# Shaping a minibinder for an HMA domain-containing protein

The binder covers a patch of an HMA domain-containing protein where an exposed strand edge runs beside a helix. Hydrophobic side chains line the space between them, and charged and polar ones surround it.

Target sequence: MTTVDALYRYSVPPTEAAVLALNNLREVYGVRRLTIDVAAKTVRVEYDATRFGEPVVRQLLRRAGLQIAEPETLVLPAPPPSPPAQPVSAPAKA

The starting binder, 67 residues long: SKAERIAAVFREMYEVIRKAEPGEDIEELRKAIEGYMSSGEVELGSKAMQRILLLALKLERIAEEPN

Structure prediction before any mutation:
Amino acid sequence: MTTVDALYRYSVPPTEAAVLALNNLREVYGVRRLTIDVAAKTVRVEYDATRFGEPVVRQLLRRAGLQIAEPETLVLPAPPPSPPAQPVSAPAKA
Amino acid sequence: SKAERIAAVFREMYEVIRKAEPGEDIEELRKAIEGYMSSGEVELGSKAMQRILLLALKLERIAEEPN
Repeated sequence: MTTVDALYRYSVPPTEAAVLALNNLREVYGVRRLTIDVAAKTVRVEYDATRFGEPVVRQLLRRAGLQIAEPETLVLPAPPPSPPAQPVSAPAKA
Repeated sequence: SKAERIAAVFREMYEVIRKAEPGEDIEELRKAIEGYMSSGEVELGSKAMQRILLLALKLERIAEEPN
């Protein structure tokens, strides 16, 4: 089981009808949790990535009436690079 | 005034708890309002929590109004 978060920014506050439709998305198999950050104007969807991918999540949100601002997808800053494989020592020749 | 309108919406949020139907989890509703006040996040769930989200959206709209 692989649960992932998708984070989207909306450009227009959801209407009452959109809020109802978003709440109904919780009944879609694979959707685990929906959280709205009202101050940041984002929606976070926790879903089972083995059931569907991020494009399905975006489609579900748009069908519910949420106006998603592009290019907001679940985009994190590049993770810290893996530790360098090994430091390269200068040749010890003086 | 803007402050009075904001206070009225908070009172409506409190009324969601007071008007909770049998079967609604009062403590979950309290935690939802407290979570909204501390972080701005509202999790979608019961009809009562949906009402809290709609009131939170209204608060944000009022706060964004020009004077």

Structures and binding outcomes here are computed, not measured, and may be mistaken.

The binder's short strand pairs with target residues L34 to V38, while its third helix lies across target P14, V19, L20 and I36. Each mutant carries swaps in the binder and is compared with the reference, the best design so far. Swaps are kept only when the mutant becomes the reference.

## The paired strand

Suppose we introduce E to K at position 41, E to D at 43 and G to S at 45. What happens to binding? Probably little, the prediction says. Binder K41 removes a like-charge pairing with target D37, and D43 keeps the salt bridge to target R33. The backbone hydrogen bond at position 45 moves from target N23 to R26. Any benefit may be offset within the mutant.

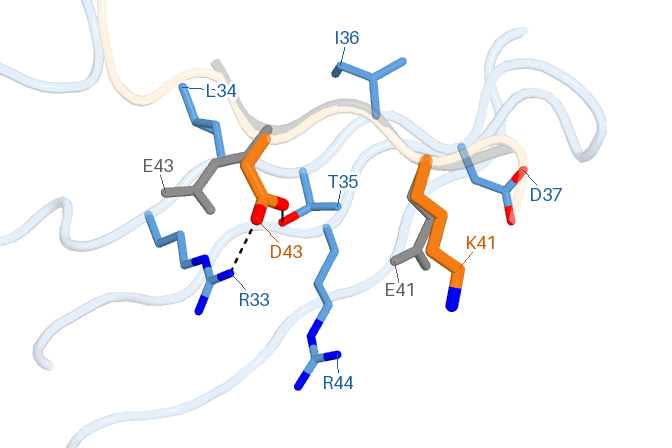
E to K at position 41 and E to D at 43 near target R33 to D37, with old side chains gray, new ones orange and target residues blue. Each close-up shows one of several predicted models, with close polar atoms joined by dashes; the text follows the consensus of the predictions, so the two can differ.

Do E to D at position 41 and E to H at 43 compromise binding? Yes, predicted binding suffers. Binder D41 still puts a negative charge beside target D37, while H43 trades the salt bridge with target R33 for a hydrogen bond to target T35, plausibly a poor exchange.

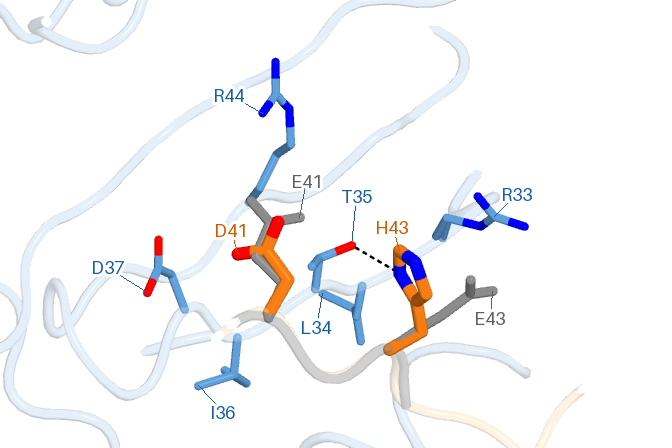
E to D at position 41 and E to H at 43, with target R33, T35 and D37.

## The helical face

Is binding impaired by Q to T at position 50, E to I at 60 and E to D at 64? Yes, it is predicted to be. Binder I60 still rests on target V38, but T50 loses the hydrogen bond to target N23, and D64 the salt bridge to target K41. The shorter side chains may reach their partners less easily.

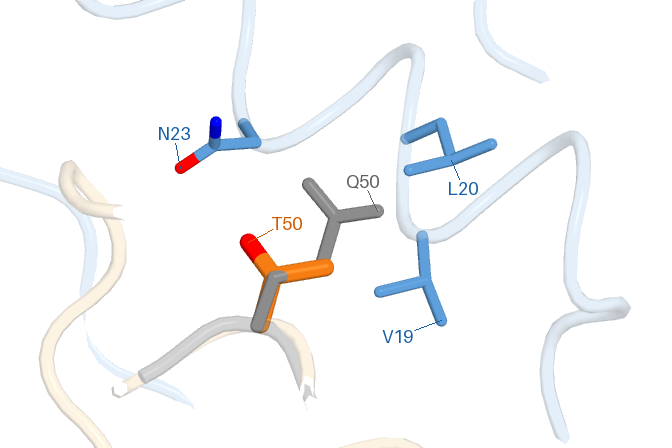
Q to T at position 50, with target V19, L20 and N23.

A quick check on L to A at position 54 with E to R at 64: gain, loss or wash? A predicted loss. Alanine gives up the leucine's packing against target E16 and V19, and arginine faces target K41 with a like charge where there was a salt bridge. Either could be costly.

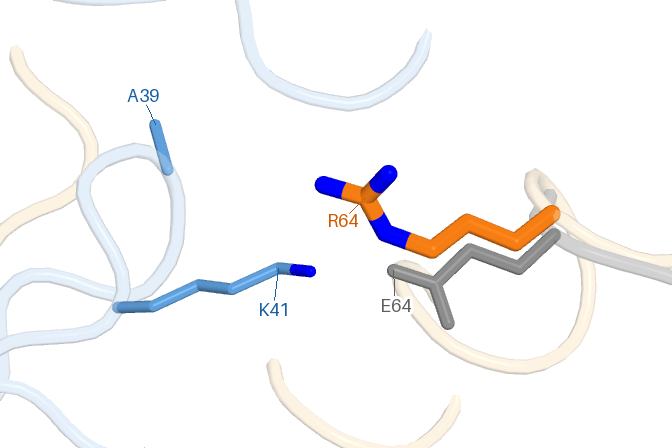
E to R at position 64 near target A39 and K41, with the old binder overlaid on the new pose.

With Y to W at position 36 and E to D at 64, which way does binding move? Downward, in the prediction. Either ring only grazes target V38, and binder D64 keeps its bridge to target K41 this time. Binder Q50 loses its hydrogen bond to target N23, but contacts at the swapped sites offer no explanation.

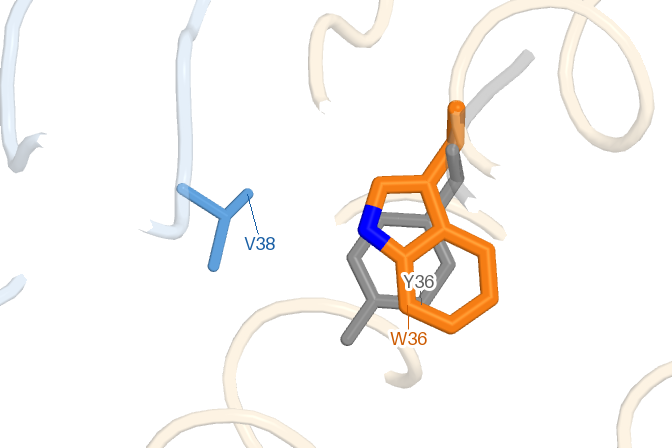
Y to W at position 36, with target V38.

## The strand and its following loop

Suppose V to W at position 42 arrives with G to S at 45. What becomes of binding? It is expected to weaken greatly, and the binder can no longer be placed reliably. In the reference, binder V42 pairs its backbone with target I36. Since S45 appears in an earlier, neutral mutant, the likelier cause is bulky tryptophan disturbing that pairing.

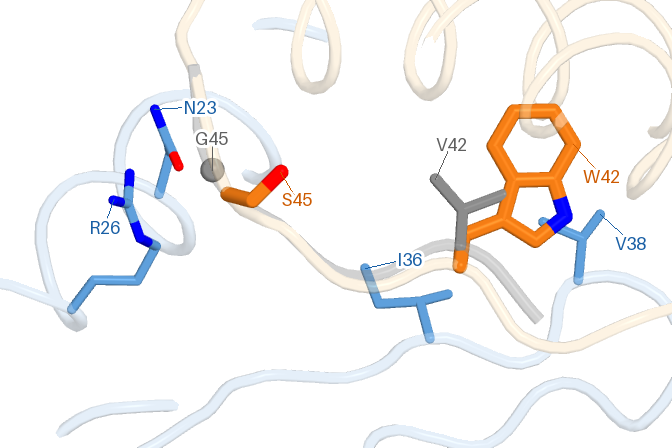
V to W at position 42 and G to S at 45, with target N23, R26, I36 and V38.

Do E to N at position 43 and G to L at 45 compromise binding? Yes, as modelled. Binder N43 hydrogen-bonds to target T35, and the L45 backbone to target R26. As with histidine at position 43, the salt bridge to target R33 disappears, suggesting that the negative charge matters.

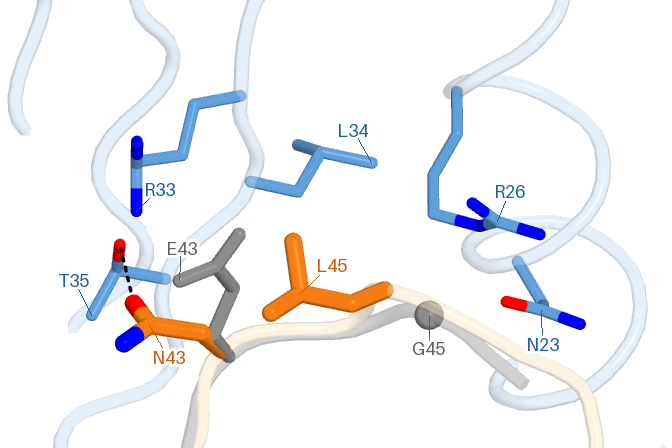
E to N at position 43 and G to L at 45, with target N23, R26, R33 and T35.

## The third helix and the strand's outer face

Is binding impaired by L to E at position 54, L to V at 57 and E to Q at 60? No, it is predicted to be roughly preserved. Binder E54 still touches target V19 but sits near the like charge of target E16, and V57 keeps target P14 while losing V38. A new hydrogen bond from binder Q60 to the backbone of target V38 may compensate.

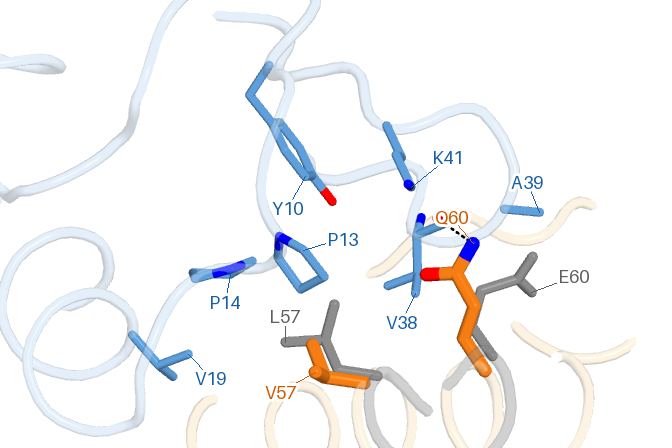
L to V at position 57 and E to Q at 60, with target P14, V19 and V38.

Gain, loss or wash for E to S at position 41 with E to Q at 60? A predicted gain, and this mutant becomes the reference. Serine makes little contact but removes the negative charge beside target D37, while glutamine stays against target V38. Binder L44, S46 and Q50 also gain contacts with target N23, though Q50 leaves target V19. Relief of repulsion is plausible, but neither swap is tested alone.

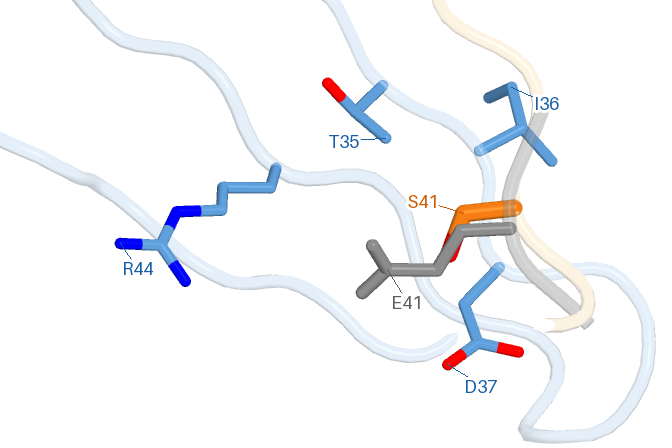
E to S at position 41, with target T35, I36 and D37.

For S to G at position 46 with L to I at 53, in which direction does binding change? Predicted binding deteriorates. Isoleucine still meets target V19 and I36, but binder positions 46 and 50 lose their hydrogen bonds to target N23. Glycine may loosen the loop, or the branched isoleucine may suit the helix less well.

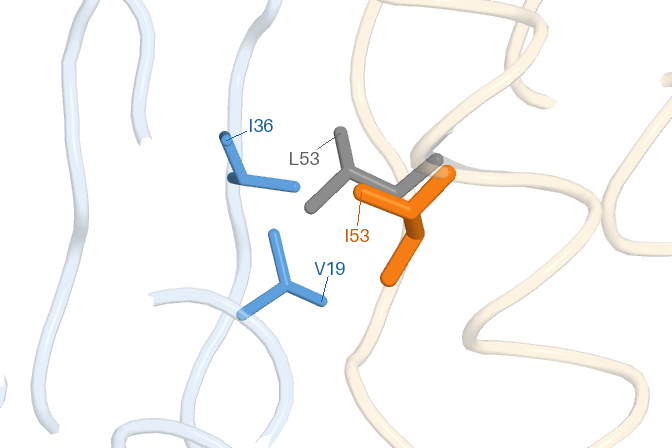
L to I at position 53 near target V19 and I36, with the old binder overlaid on the new pose.

Suppose we swap S to R at both positions 38 and 41. What happens to binding? It is expected to improve, so both arginines join the reference. Binder R41 lies along target T35 and forms a salt bridge with target D37, a plausible source of the gain. Binder R38 has no lasting target contact, though it could contribute indirectly.

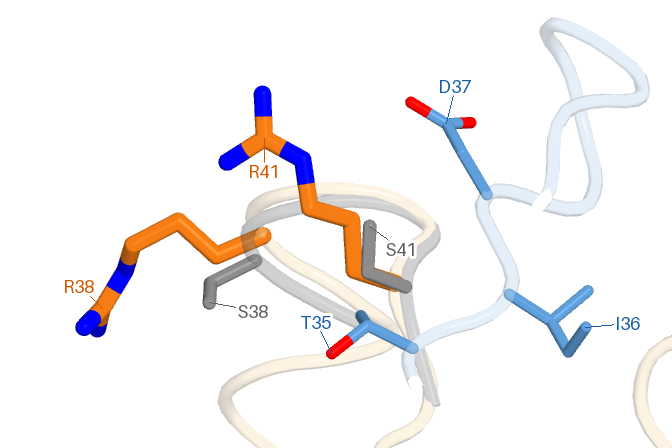
S to R at positions 41 and 38, with target T35, I36 and D37.

Do R to L at position 41 and A to V at 56 compromise binding? Yes, the prediction is weaker. Leucine keeps the packing on target T35 and D37 but cannot form the salt bridge. Binder V56 and L57 gain contact with target V38, while binder Y36 and G40 lose theirs, including a backbone hydrogen bond. The added hydrophobic contact apparently does not repay these losses.

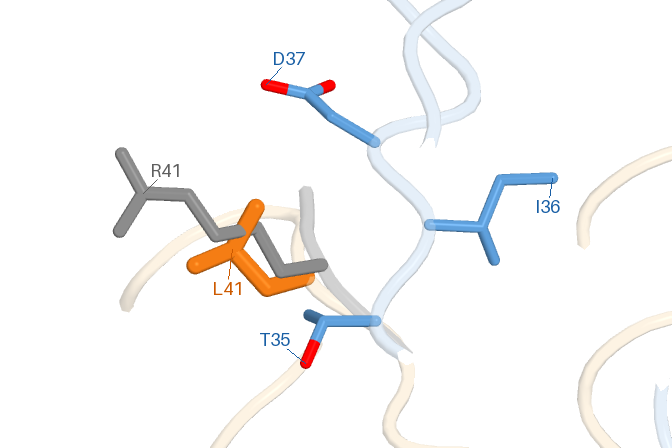
R to L at position 41, with target T35, I36 and D37.

## The loops and supporting helices

Is binding impaired by M to A at position 37, G to Y at 45 and Q to E at 50? Not at all: predicted binding is enhanced, and all three enter the reference. The backbone of binder Y45 bonds to target R26 instead of N23, E50 keeps the glutamine's contacts with target L20 and N23, and A37 makes no stable target contact. Serine and leucine at position 45 make the same switch in mutants that do not improve, so the contacts leave this gain unexplained.

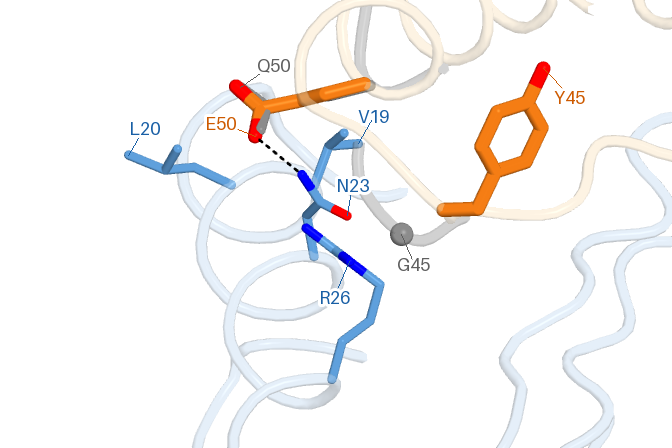
Q to E at position 50 and G to Y at 45 near target L20, N23 and R26, with the old binder overlaid on the new pose.

A quick check on A to M at position 3 with I to V at 33: gain, loss or wash? A computed gain, and both swaps are carried forward. Neither position holds a contact with the target before or after, so the effect may come through the binder's own fold.

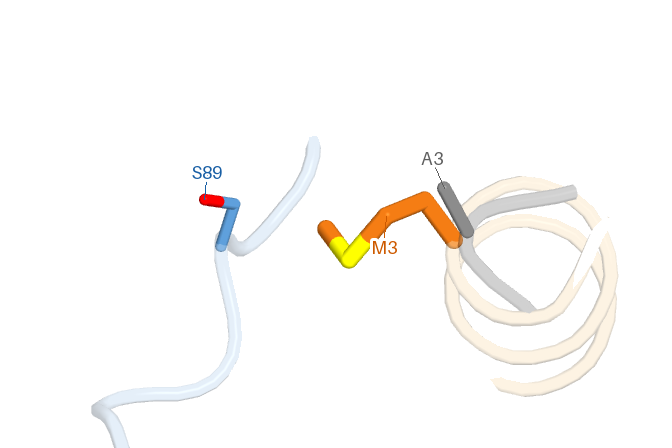
A to M at position 3 with target S89, the old binder overlaid on the new pose.

Which way does binding go with A to G at position 48 and K to R at 58? Downward, by prediction. Binder G48 only brushes target N23, and R58 finds no steady partner on the target. Binder L44 and Q60 actually gain contacts, so the cost may lie in glycine's tendency to destabilize helices.

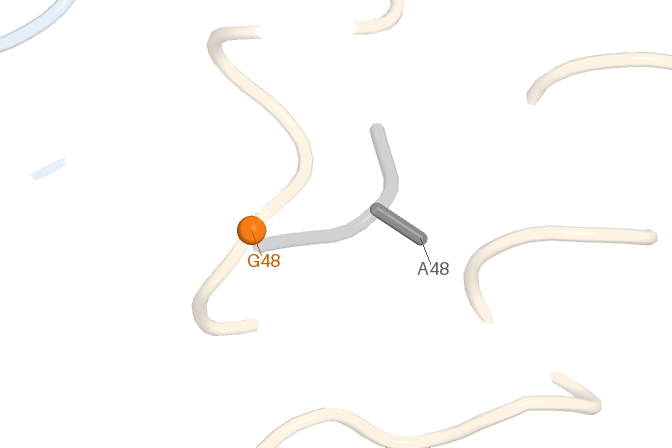
A to G at position 48, with no target residue near enough to draw.

Suppose A to G at position 48 comes with E to A at 4 instead. What happens then? Binding is again predicted to weaken. Binder position 4 has no stable target contact either way, and binder L44 and Q60 again gain packing. The shared glycine is the natural suspect, although it is never tested alone.

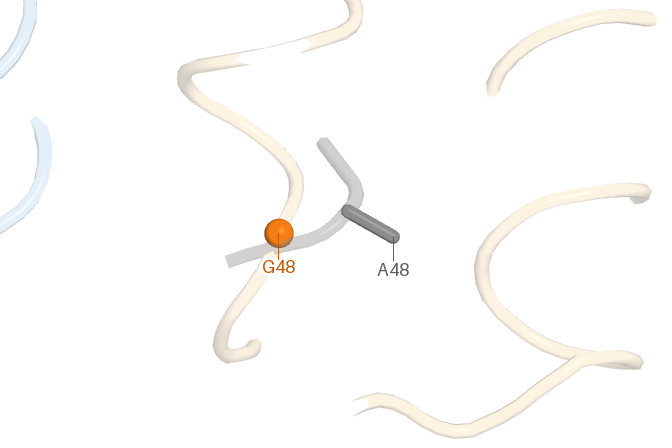
A to G at position 48 in this mutant, with no target residue in drawing range.

Do E to K at position 34 and G to I at 40 compromise binding? Yes, severely, according to the prediction. Binder I40 keeps the backbone bond to target V38, K34 has no lasting target contact, and binder S46 loses its bond to target N23 as other bonds form. These shifts hardly explain so large a drop. The turn into the strand may need glycine's backbone freedom.

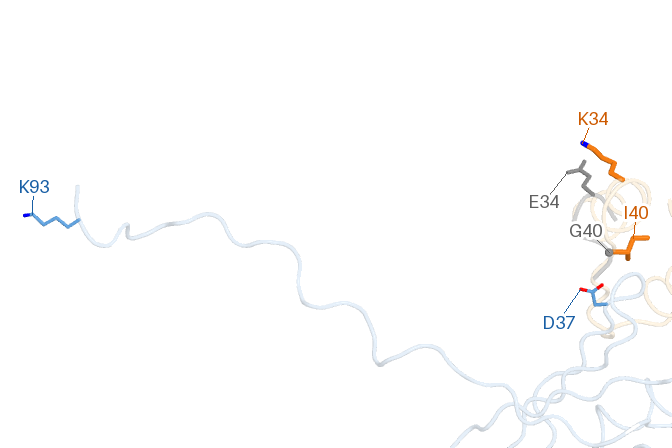
G to I at position 40 and E to K at 34, with target D37 and K93.

Is binding impaired by Y to F at position 36, S to N at 39 and M to A at 49? Yes, modelled binding falls sharply. The contacts do not show why: binder F36 still rests on target V38, N39 only skims target D37, and position 49 has no steady target contact. Losing methionine's bulk or tyrosine's hydroxyl might unsettle the binder's fold.

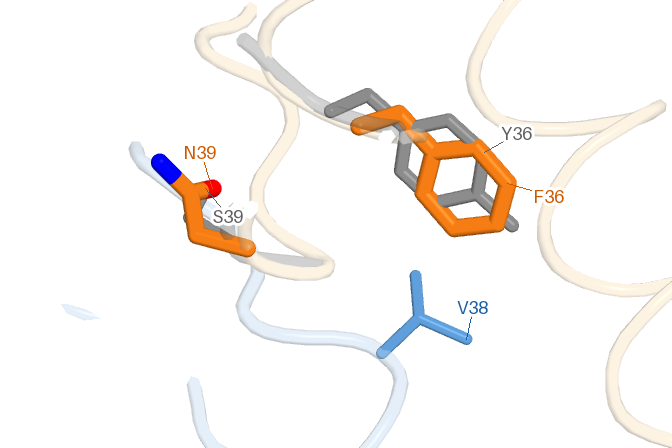
Y to F at position 36 and S to N at 39, with target V38.

## The whole interface

The best design is the reference set by the swaps at positions 3 and 33. It carries M3, V33, A37, R38, R41, Y45, E50 and Q60. Its interface is confidently modelled, and its predicted binding is far better than that of the starting binder.

Its sequence: SKMERIAAVFREMYEVIRKAEPGEDIEELRKAVEGYARSGRVELYSKAMERILLLALKLQRIAEEPN

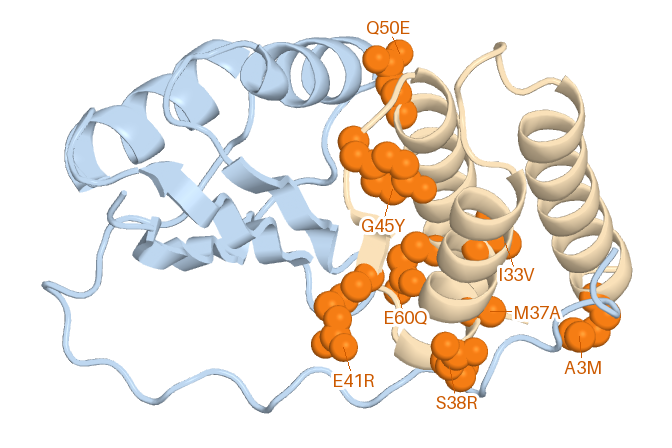
The final complex, with the target pale blue, the binder pale orange and side chains that differ from the start as orange spheres.

The predictions favor a binder that pairs the backbone of G40, V42 and L44 with target V38, I36 and L34. On that strand they favor an acid at position 43 facing target R33, and arginine over an acid at 41 beside target D37, although the final model shows that arginine packing without its salt bridge.

Binder leucines 44, 53, 54 and 57 cover the hydrophobic patch formed by target P14, V19, L22, I36 and V38, with binder Y36 and Q60 also flanking target V38. At the rim, the favored designs bond the loop backbone to target N23 and R26, offer target N23 a glutamine or glutamate from position 50, and reach target K41 with glutamate at 64.

Because the swaps come in groups, the cautions are inferences. The predictions argue against great bulk at binder position 42, losing the acid at 43, alanine at 54, a positive charge at 64, and glycine at 46 or 48. They also favor leaving binder G40 and the supporting E34, Y36, S39 and M49 in place, since mutants that change them fare far worse even when the local target contacts survive.